# Substitutions in a nanobody designed against a bacterial RNA-binding protein

Target, a bacterial RNA-binding protein or one domain of it: MMEVYINDDFIKLQQVLKLARLVDEGSQAKFVINEGLVKLNGNICTQRGKKVVPGDKVYYDGNTVTVLKK

Starting binder, a nanobody (VHH): EVQLLESGGGEVQPGGSLRLSCAASGFDIIGVYMSWYRQAPGKQREWVSTISFGGSTTYAESVKGRFTISRDNAKNTLYLQMSSLRAEDTAVYYCAKPAFYSPDPTGLTNLYWGQGTLVTVKP

The site on the target comprises helical residues A20, S27, Q28, F31, V32 and E35, strand residues M2 and Y60, and loop residues R21 to D24, L37 and D61. Numbering runs sequentially along each chain and follows no antibody scheme. All structures and binding changes are computational predictions, not laboratory measurements.

In the starting binder's CDR1, F27 rests against target D61, D28 against target L37, I30 against target F31 and L37, and Y33 against target Q28, while the G31 backbone hydrogen-bonds to target Q28 and Y60. In CDR2, F53 lies across target S27, Q28 and F31. In CDR3, K97 forms a salt bridge with target D61, and Y101 follows the target's R21 to D24 loop and reaches its Q28. Each round modifies the parent sequence, meaning the best design up to that point.

## Round 1: F53N+F100S

With F53N+F100S in place, the binder is predicted to underperform the parent sequence by a wide margin. In the parent, binder F53 covers target S27, Q28 and F31, whereas binder F100 only grazes target A20 and R21. The variant has no reliable bound structure. Replacing two aromatic rings with small polar groups probably costs buried surface, but the two effects cannot be separated.

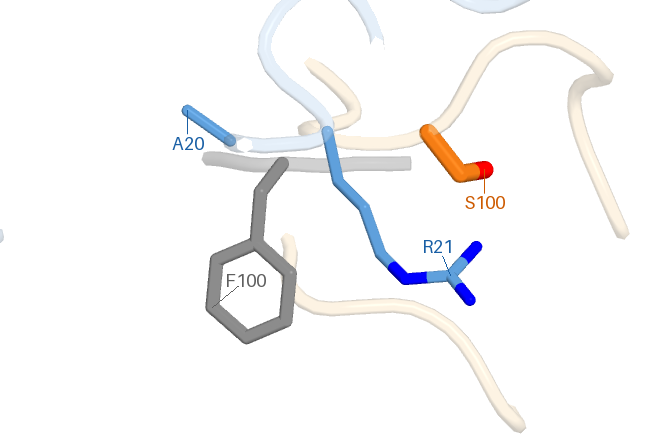
F100S near target A20 and R21, with the variant laid onto the parent's pose, the old side chain gray, the new one orange and target residues blue. Here and below, any dashes link polar atoms that lie close in one sampled model; the text counts only contacts that most of the models share.

## Round 2: K97R

The K97R variant is expected to bind the target far worse than the parent. Binder K97 pairs with target D61, and although arginine preserves the positive charge, the variant cannot be placed on the target with confidence. Charge alone therefore seems insufficient: the broader guanidinium group may not fit where the lysine amine does.

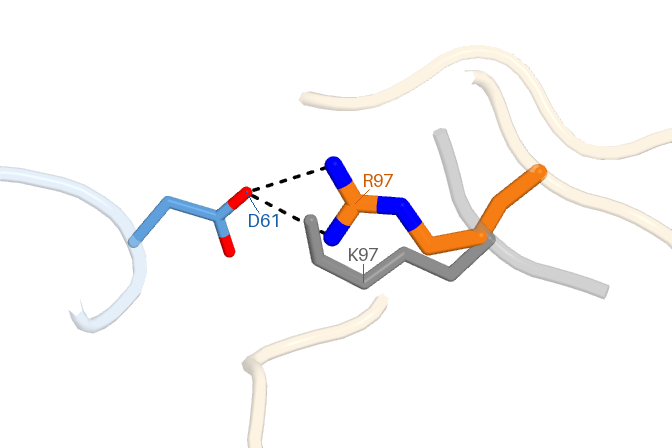
K97R beside target D61.

## Round 3: D28T+F100L

For D28T+F100L, predicted binding to the target is higher, and both substitutions enter the parent sequence. Binder D28 sits against target L37, while T28 only brushes target L37 and D61. At binder position 100, marginal contact with target A20 and R21 becomes definite packing against R21. Leucine may fit the aliphatic part of that arginine better, and threonine removes a negative charge near the acidic target D61, but neither substitution can be credited alone.

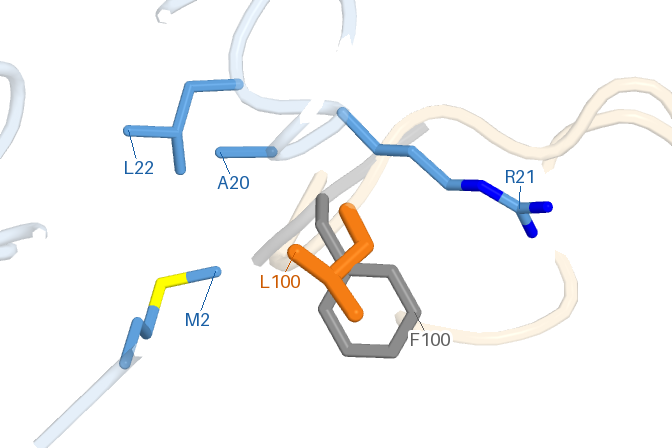
F100L among target M2, A20, R21 and L22.

## Round 4: G31I

After G31I, the binder is predicted to hold the target much more loosely than the parent does. Binder G31 approaches closely enough for its backbone to hydrogen-bond to target Q28 and Y60, and the isoleucine variant yields no dependable complex. A branched side chain probably obstructs that approach or disfavors the loop conformation that glycine allows.

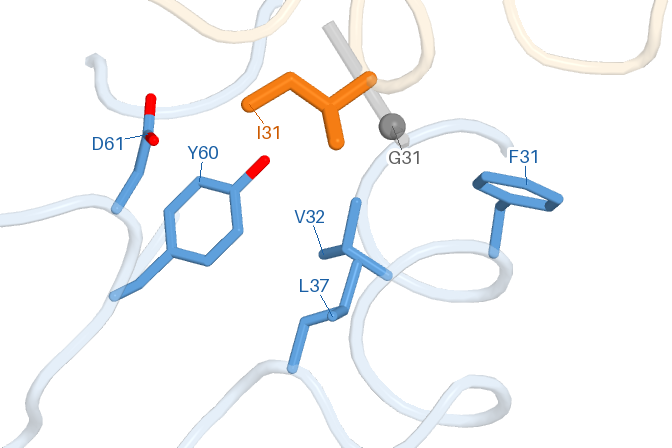
G31I with target F31, V32, L37, Y60 and D61.

## Round 5: V32I+Y101S

With V32I+Y101S, the modelled binder falls far short of the parent sequence. Binder V32 has only glancing contact with target Q28, Y60 and D61. Binder Y101 makes a backbone-to-backbone hydrogen bond with target R21, lies against target L22, V23 and D24, and hydrogen-bonds to target Q28. The variant's position on the target is uncertain. Loss of the tyrosine ring is the likelier cause, although V32I may contribute.

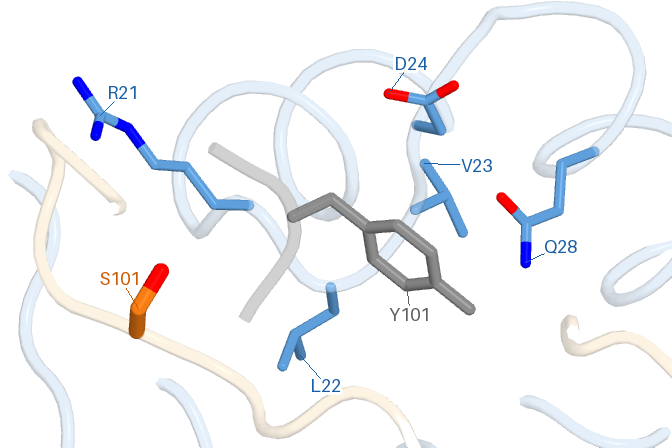
Y101S laid onto the parent's pose, with target R21 to D24 and Q28.

## Round 6: F53M

The F53M variant is expected to bind much worse than the parent. Binder F53 packs against target S27, Q28 and F31, and no trustworthy arrangement emerges with methionine. Because methionine is also hydrophobic and of similar size, the result suggests that this helical patch prefers a flat, rigid ring beside target F31.

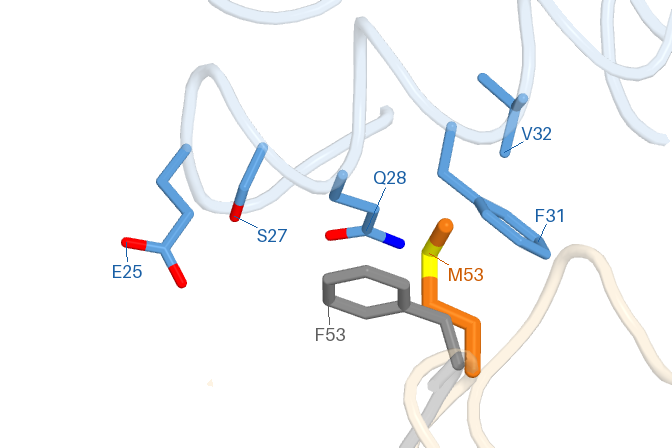
F53M facing target E25, S27, Q28, F31 and V32.

## Round 7: I30R

For I30R, computed binding is lower than the parent's. Binder I30 makes nonpolar contact with target F31 and L37, which R30 exchanges for a salt bridge with target E35. An ion pair carries a cost in stripping water from both charges, so it may not repay the lost hydrophobic packing.

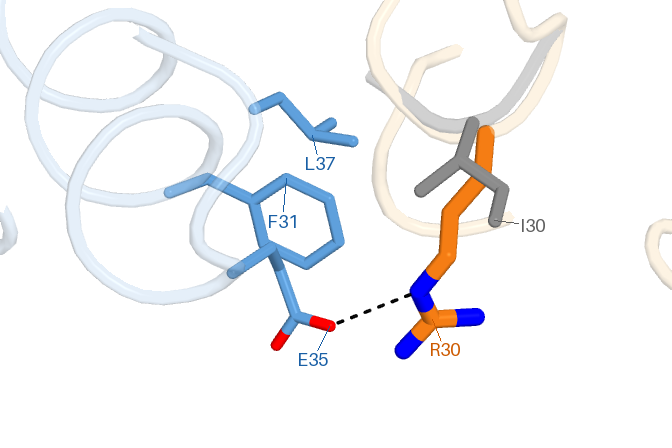
I30R with target F31, E35 and L37.

## Round 8: F53S

After F53S, the binder's predicted hold on the target is far looser than the parent's. The variant has no well-defined binding mode, and serine is presumably too small and polar to cover target S27, Q28 and F31. Together with F53M, this points to a need for both the bulk and the shape of phenylalanine.

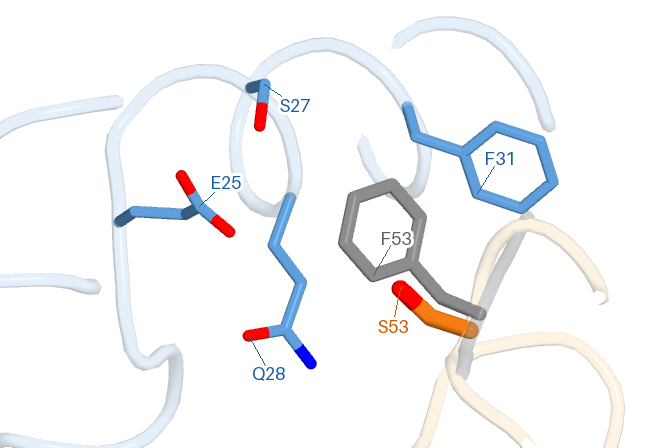
F53S laid onto the parent's pose, with target E25, S27, Q28 and F31.

## Round 9: F27H

With F27H in place, the binder is predicted to underperform the parent sequence. In the current parent, binder F27 only skims target D61. H27 packs against that residue and hydrogen-bonds to its backbone, and the backbone of binder T28 gains a hydrogen bond to it as well. These added contacts do not explain the decline. One possibility is that phenylalanine better supports the fold of CDR1.

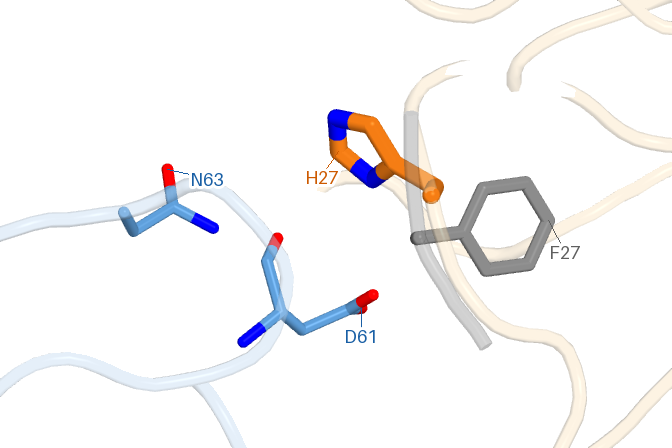
F27H near target D61 and N63.

## Round 10: Y101R

The Y101R variant is expected to bind far worse than the parent. Binder Y101 spans the target's R21 to D24 loop and hydrogen-bonds to target Q28, whereas arginine gives no credible complex. Arginine could in principle pair with target D24, but it lacks the aromatic face and brings a positive charge near target R21. Either difference could account for the result.

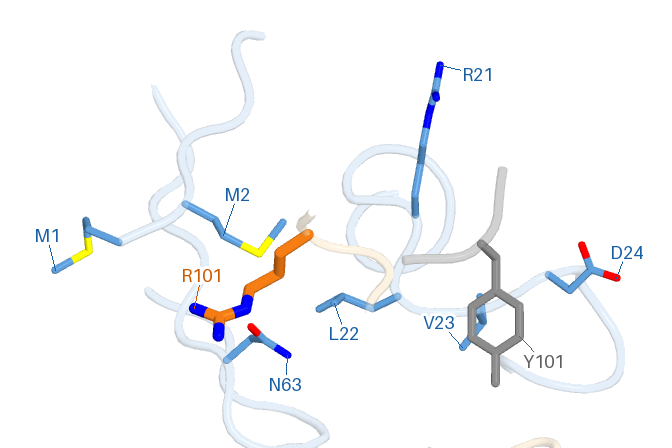
Y101R laid onto the parent's pose, with target M1, M2, R21 to D24 and N63.

## Round 11: K97F

For K97F, predicted binding is much lower than the parent's. Phenylalanine cannot reproduce the salt bridge from binder K97 to target D61, and the variant's contacts cannot be assigned reliably. Taken with K97R, the result suggests that this position needs both a positive charge and the slender shape of lysine.

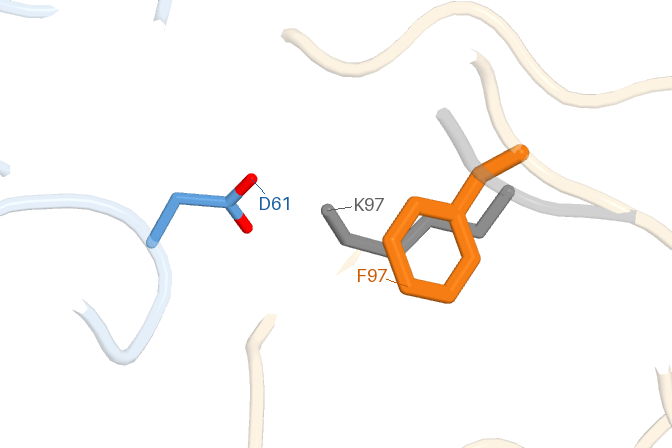
K97F laid onto the parent's pose, beside target D61.

## Round 12: F53N+P98L

After F53N+P98L, the modelled binder holds the target far more loosely than the parent does. The pair removes the ring that covers target S27, Q28 and F31, along with a CDR3 proline that has no persistent target contact. The bound structure is left unresolved. The single substitutions at binder position 53 suggest that losing the ring could suffice, although P98L may also reshape CDR3.

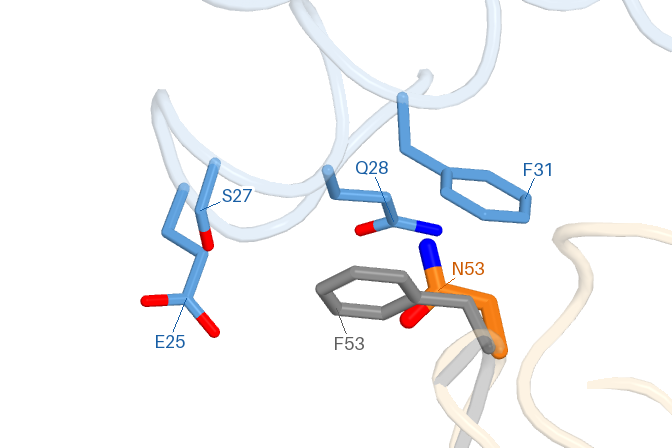
F53N laid onto the parent's pose, with target E25, S27, Q28 and F31.

## Round 13: G107S

With G107S in place, the binder is predicted to outperform the parent sequence by a wide margin, and the substitution is carried forward. Neither glycine nor serine at this CDR3 position contacts the target consistently. Elsewhere, binder Y101 gains a further hydrogen bond from its backbone to target R21, while losing its packing against target L22 and its hydrogen bond to target Q28. These mixed changes do not explain so large a gain. Serine is less flexible than glycine and may steady the loop in a favorable conformation.

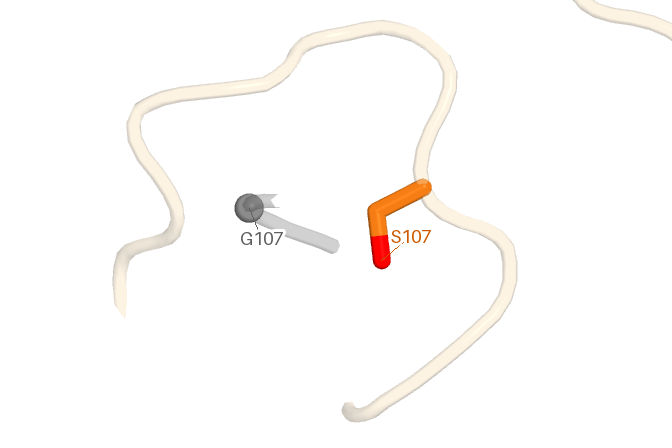
G107S, with the earlier binder laid onto the variant's pose and no target residue close enough to draw.

## Round 14: T28D+I30R

The T28D+I30R variant is expected to bind worse than the parent. In the parent, binder T28 lightly touches target L37, and binder I30 is now in only marginal contact with target F31, E35 and L37. D28 restores packing against target L37, while R30 leans on target F31 and forms a salt bridge with target E35. The closer contacts do not account for the loss. Its direction agrees with I30R alone, but the share of T28D is unknown.

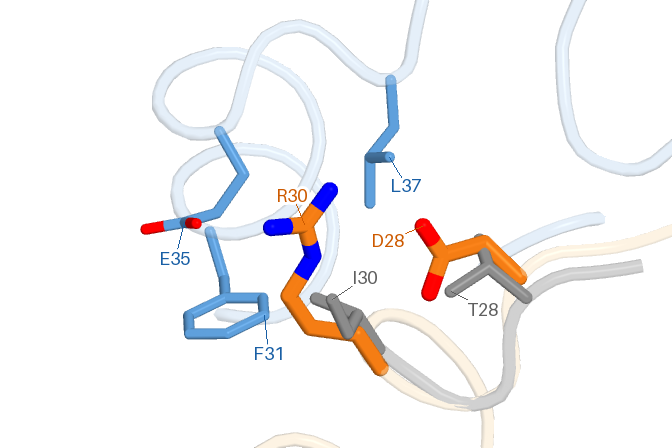
T28D+I30R with target F31, E35 and L37.

## Round 15: A99K

For A99K, computed binding is higher, and the variant becomes the parent sequence. Alanine and lysine at this CDR3 position both make only faint contact with target L22, so direct contacts leave the gain unexplained. The added positive charge may complement acidic target residues such as D24 and D61 at a distance, although no new salt bridge appears.

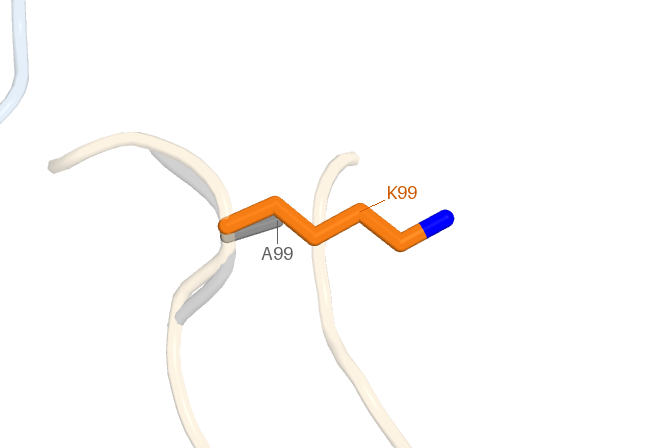
A99K, with no target residue near enough to be shown.

## Round 16: Y33L

After Y33L, the binder is predicted to hold the target much less tightly than the parent does. In this parent, binder Y33 hydrogen-bonds to target D24 and rests against target D24 and Q28. The leucine variant cannot be positioned with confidence. Leucine has neither the hydroxyl nor the reach of tyrosine, so it probably suits this polar patch poorly.

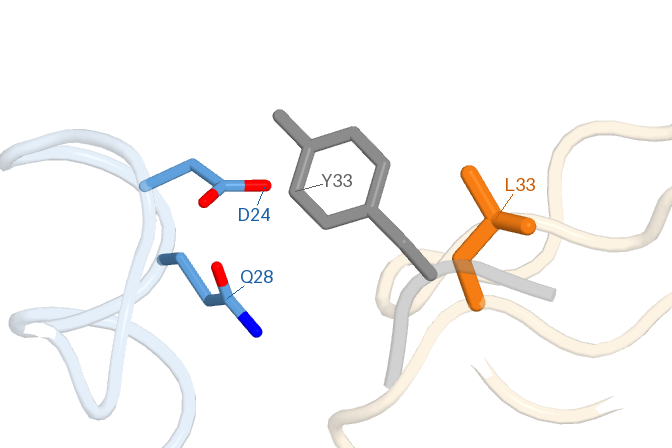
Y33L beside target D24 and Q28.

## Round 17: F53L+K97N

With F53L+K97N, the modelled binder falls far below the parent sequence. Leucine replaces the ring lying on target S27, Q28 and F31, and asparagine removes the charge paired with target D61. No reliable complex results. Both binder positions are sensitive to single substitutions, so either change could be responsible.

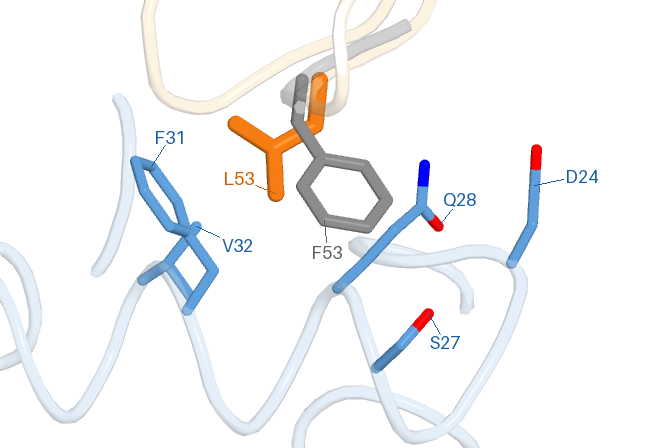
F53L with target D24, S27, Q28, F31 and V32.

## Round 18: Y101D+N110Y

The Y101D+N110Y variant is expected to bind much worse than the parent. In the parent, binder Y101 hydrogen-bonds through its backbone to target R21 and lies against target V23 and D24, while binder N110 only grazes target R21. The variant's binding mode is uncertain. Aspartate removes the ring and may repel target D24, consistent with the other losses at position 101, but the added bulk of N110Y could also matter.

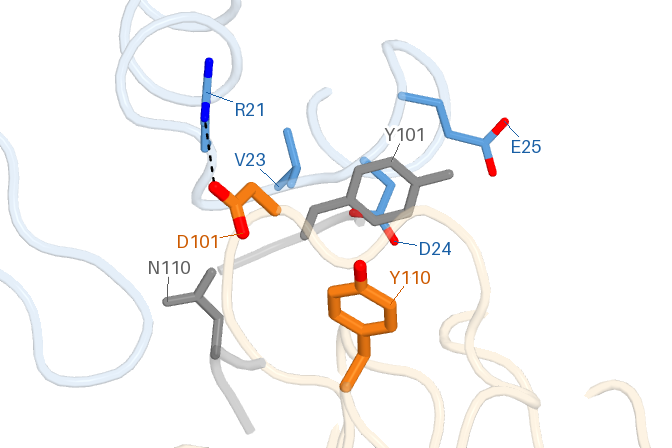
Y101D+N110Y with target R21, V23, D24 and E25.

## The resulting design

The best design in the series is the round 15 variant: EVQLLESGGGEVQPGGSLRLSCAASGFTIIGVYMSWYRQAPGKQREWVSTISFGGSTTYAESVKGRFTISRDNAKNTLYLQMSSLRAEDTAVYYCAKPKLYSPDPTSLTNLYWGQGTLVTVKP

It carries D28T+A99K+F100L+G107S and is predicted to bind far better than the starting sequence, with a confidently modelled interface.

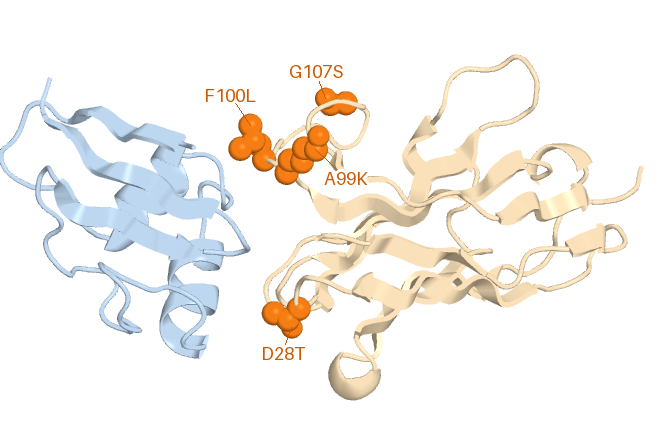
The whole final complex, with the target pale blue, the binder pale orange and side chains that differ from the start as orange spheres.

## What the target wants from a binder

The predictions favor an interface carried by binder G31, Y33, F53, K97 and Y101, with support from L100. Glycine at 31 appears to let the backbone reach target Q28, and tyrosine at 33 packs against target D24 and Q28 while hydrogen-bonding to the former. Phenylalanine at 53 covers the target helix at S27, Q28 and F31, and lysine at 97 pairs with target D61. Tyrosine at 101 lies on target V23 and D24 with its backbone bonded to target R21, against which binder L100 also packs.

The predicted gains arise around this core, at binder positions with light or no target contact: serine at 107, lysine at 99, and leucine at 100 when paired with threonine at 28. The predictions argue against adding bulk at 31, removing the aromatic rings at 33, 53 or 101, and replacing lysine at 97, even by substitutions as conservative as F53M or K97R. They also favor keeping binder F27 and I30 hydrophobic, since histidine and arginine there, respectively, form new polar contacts yet lower predicted binding.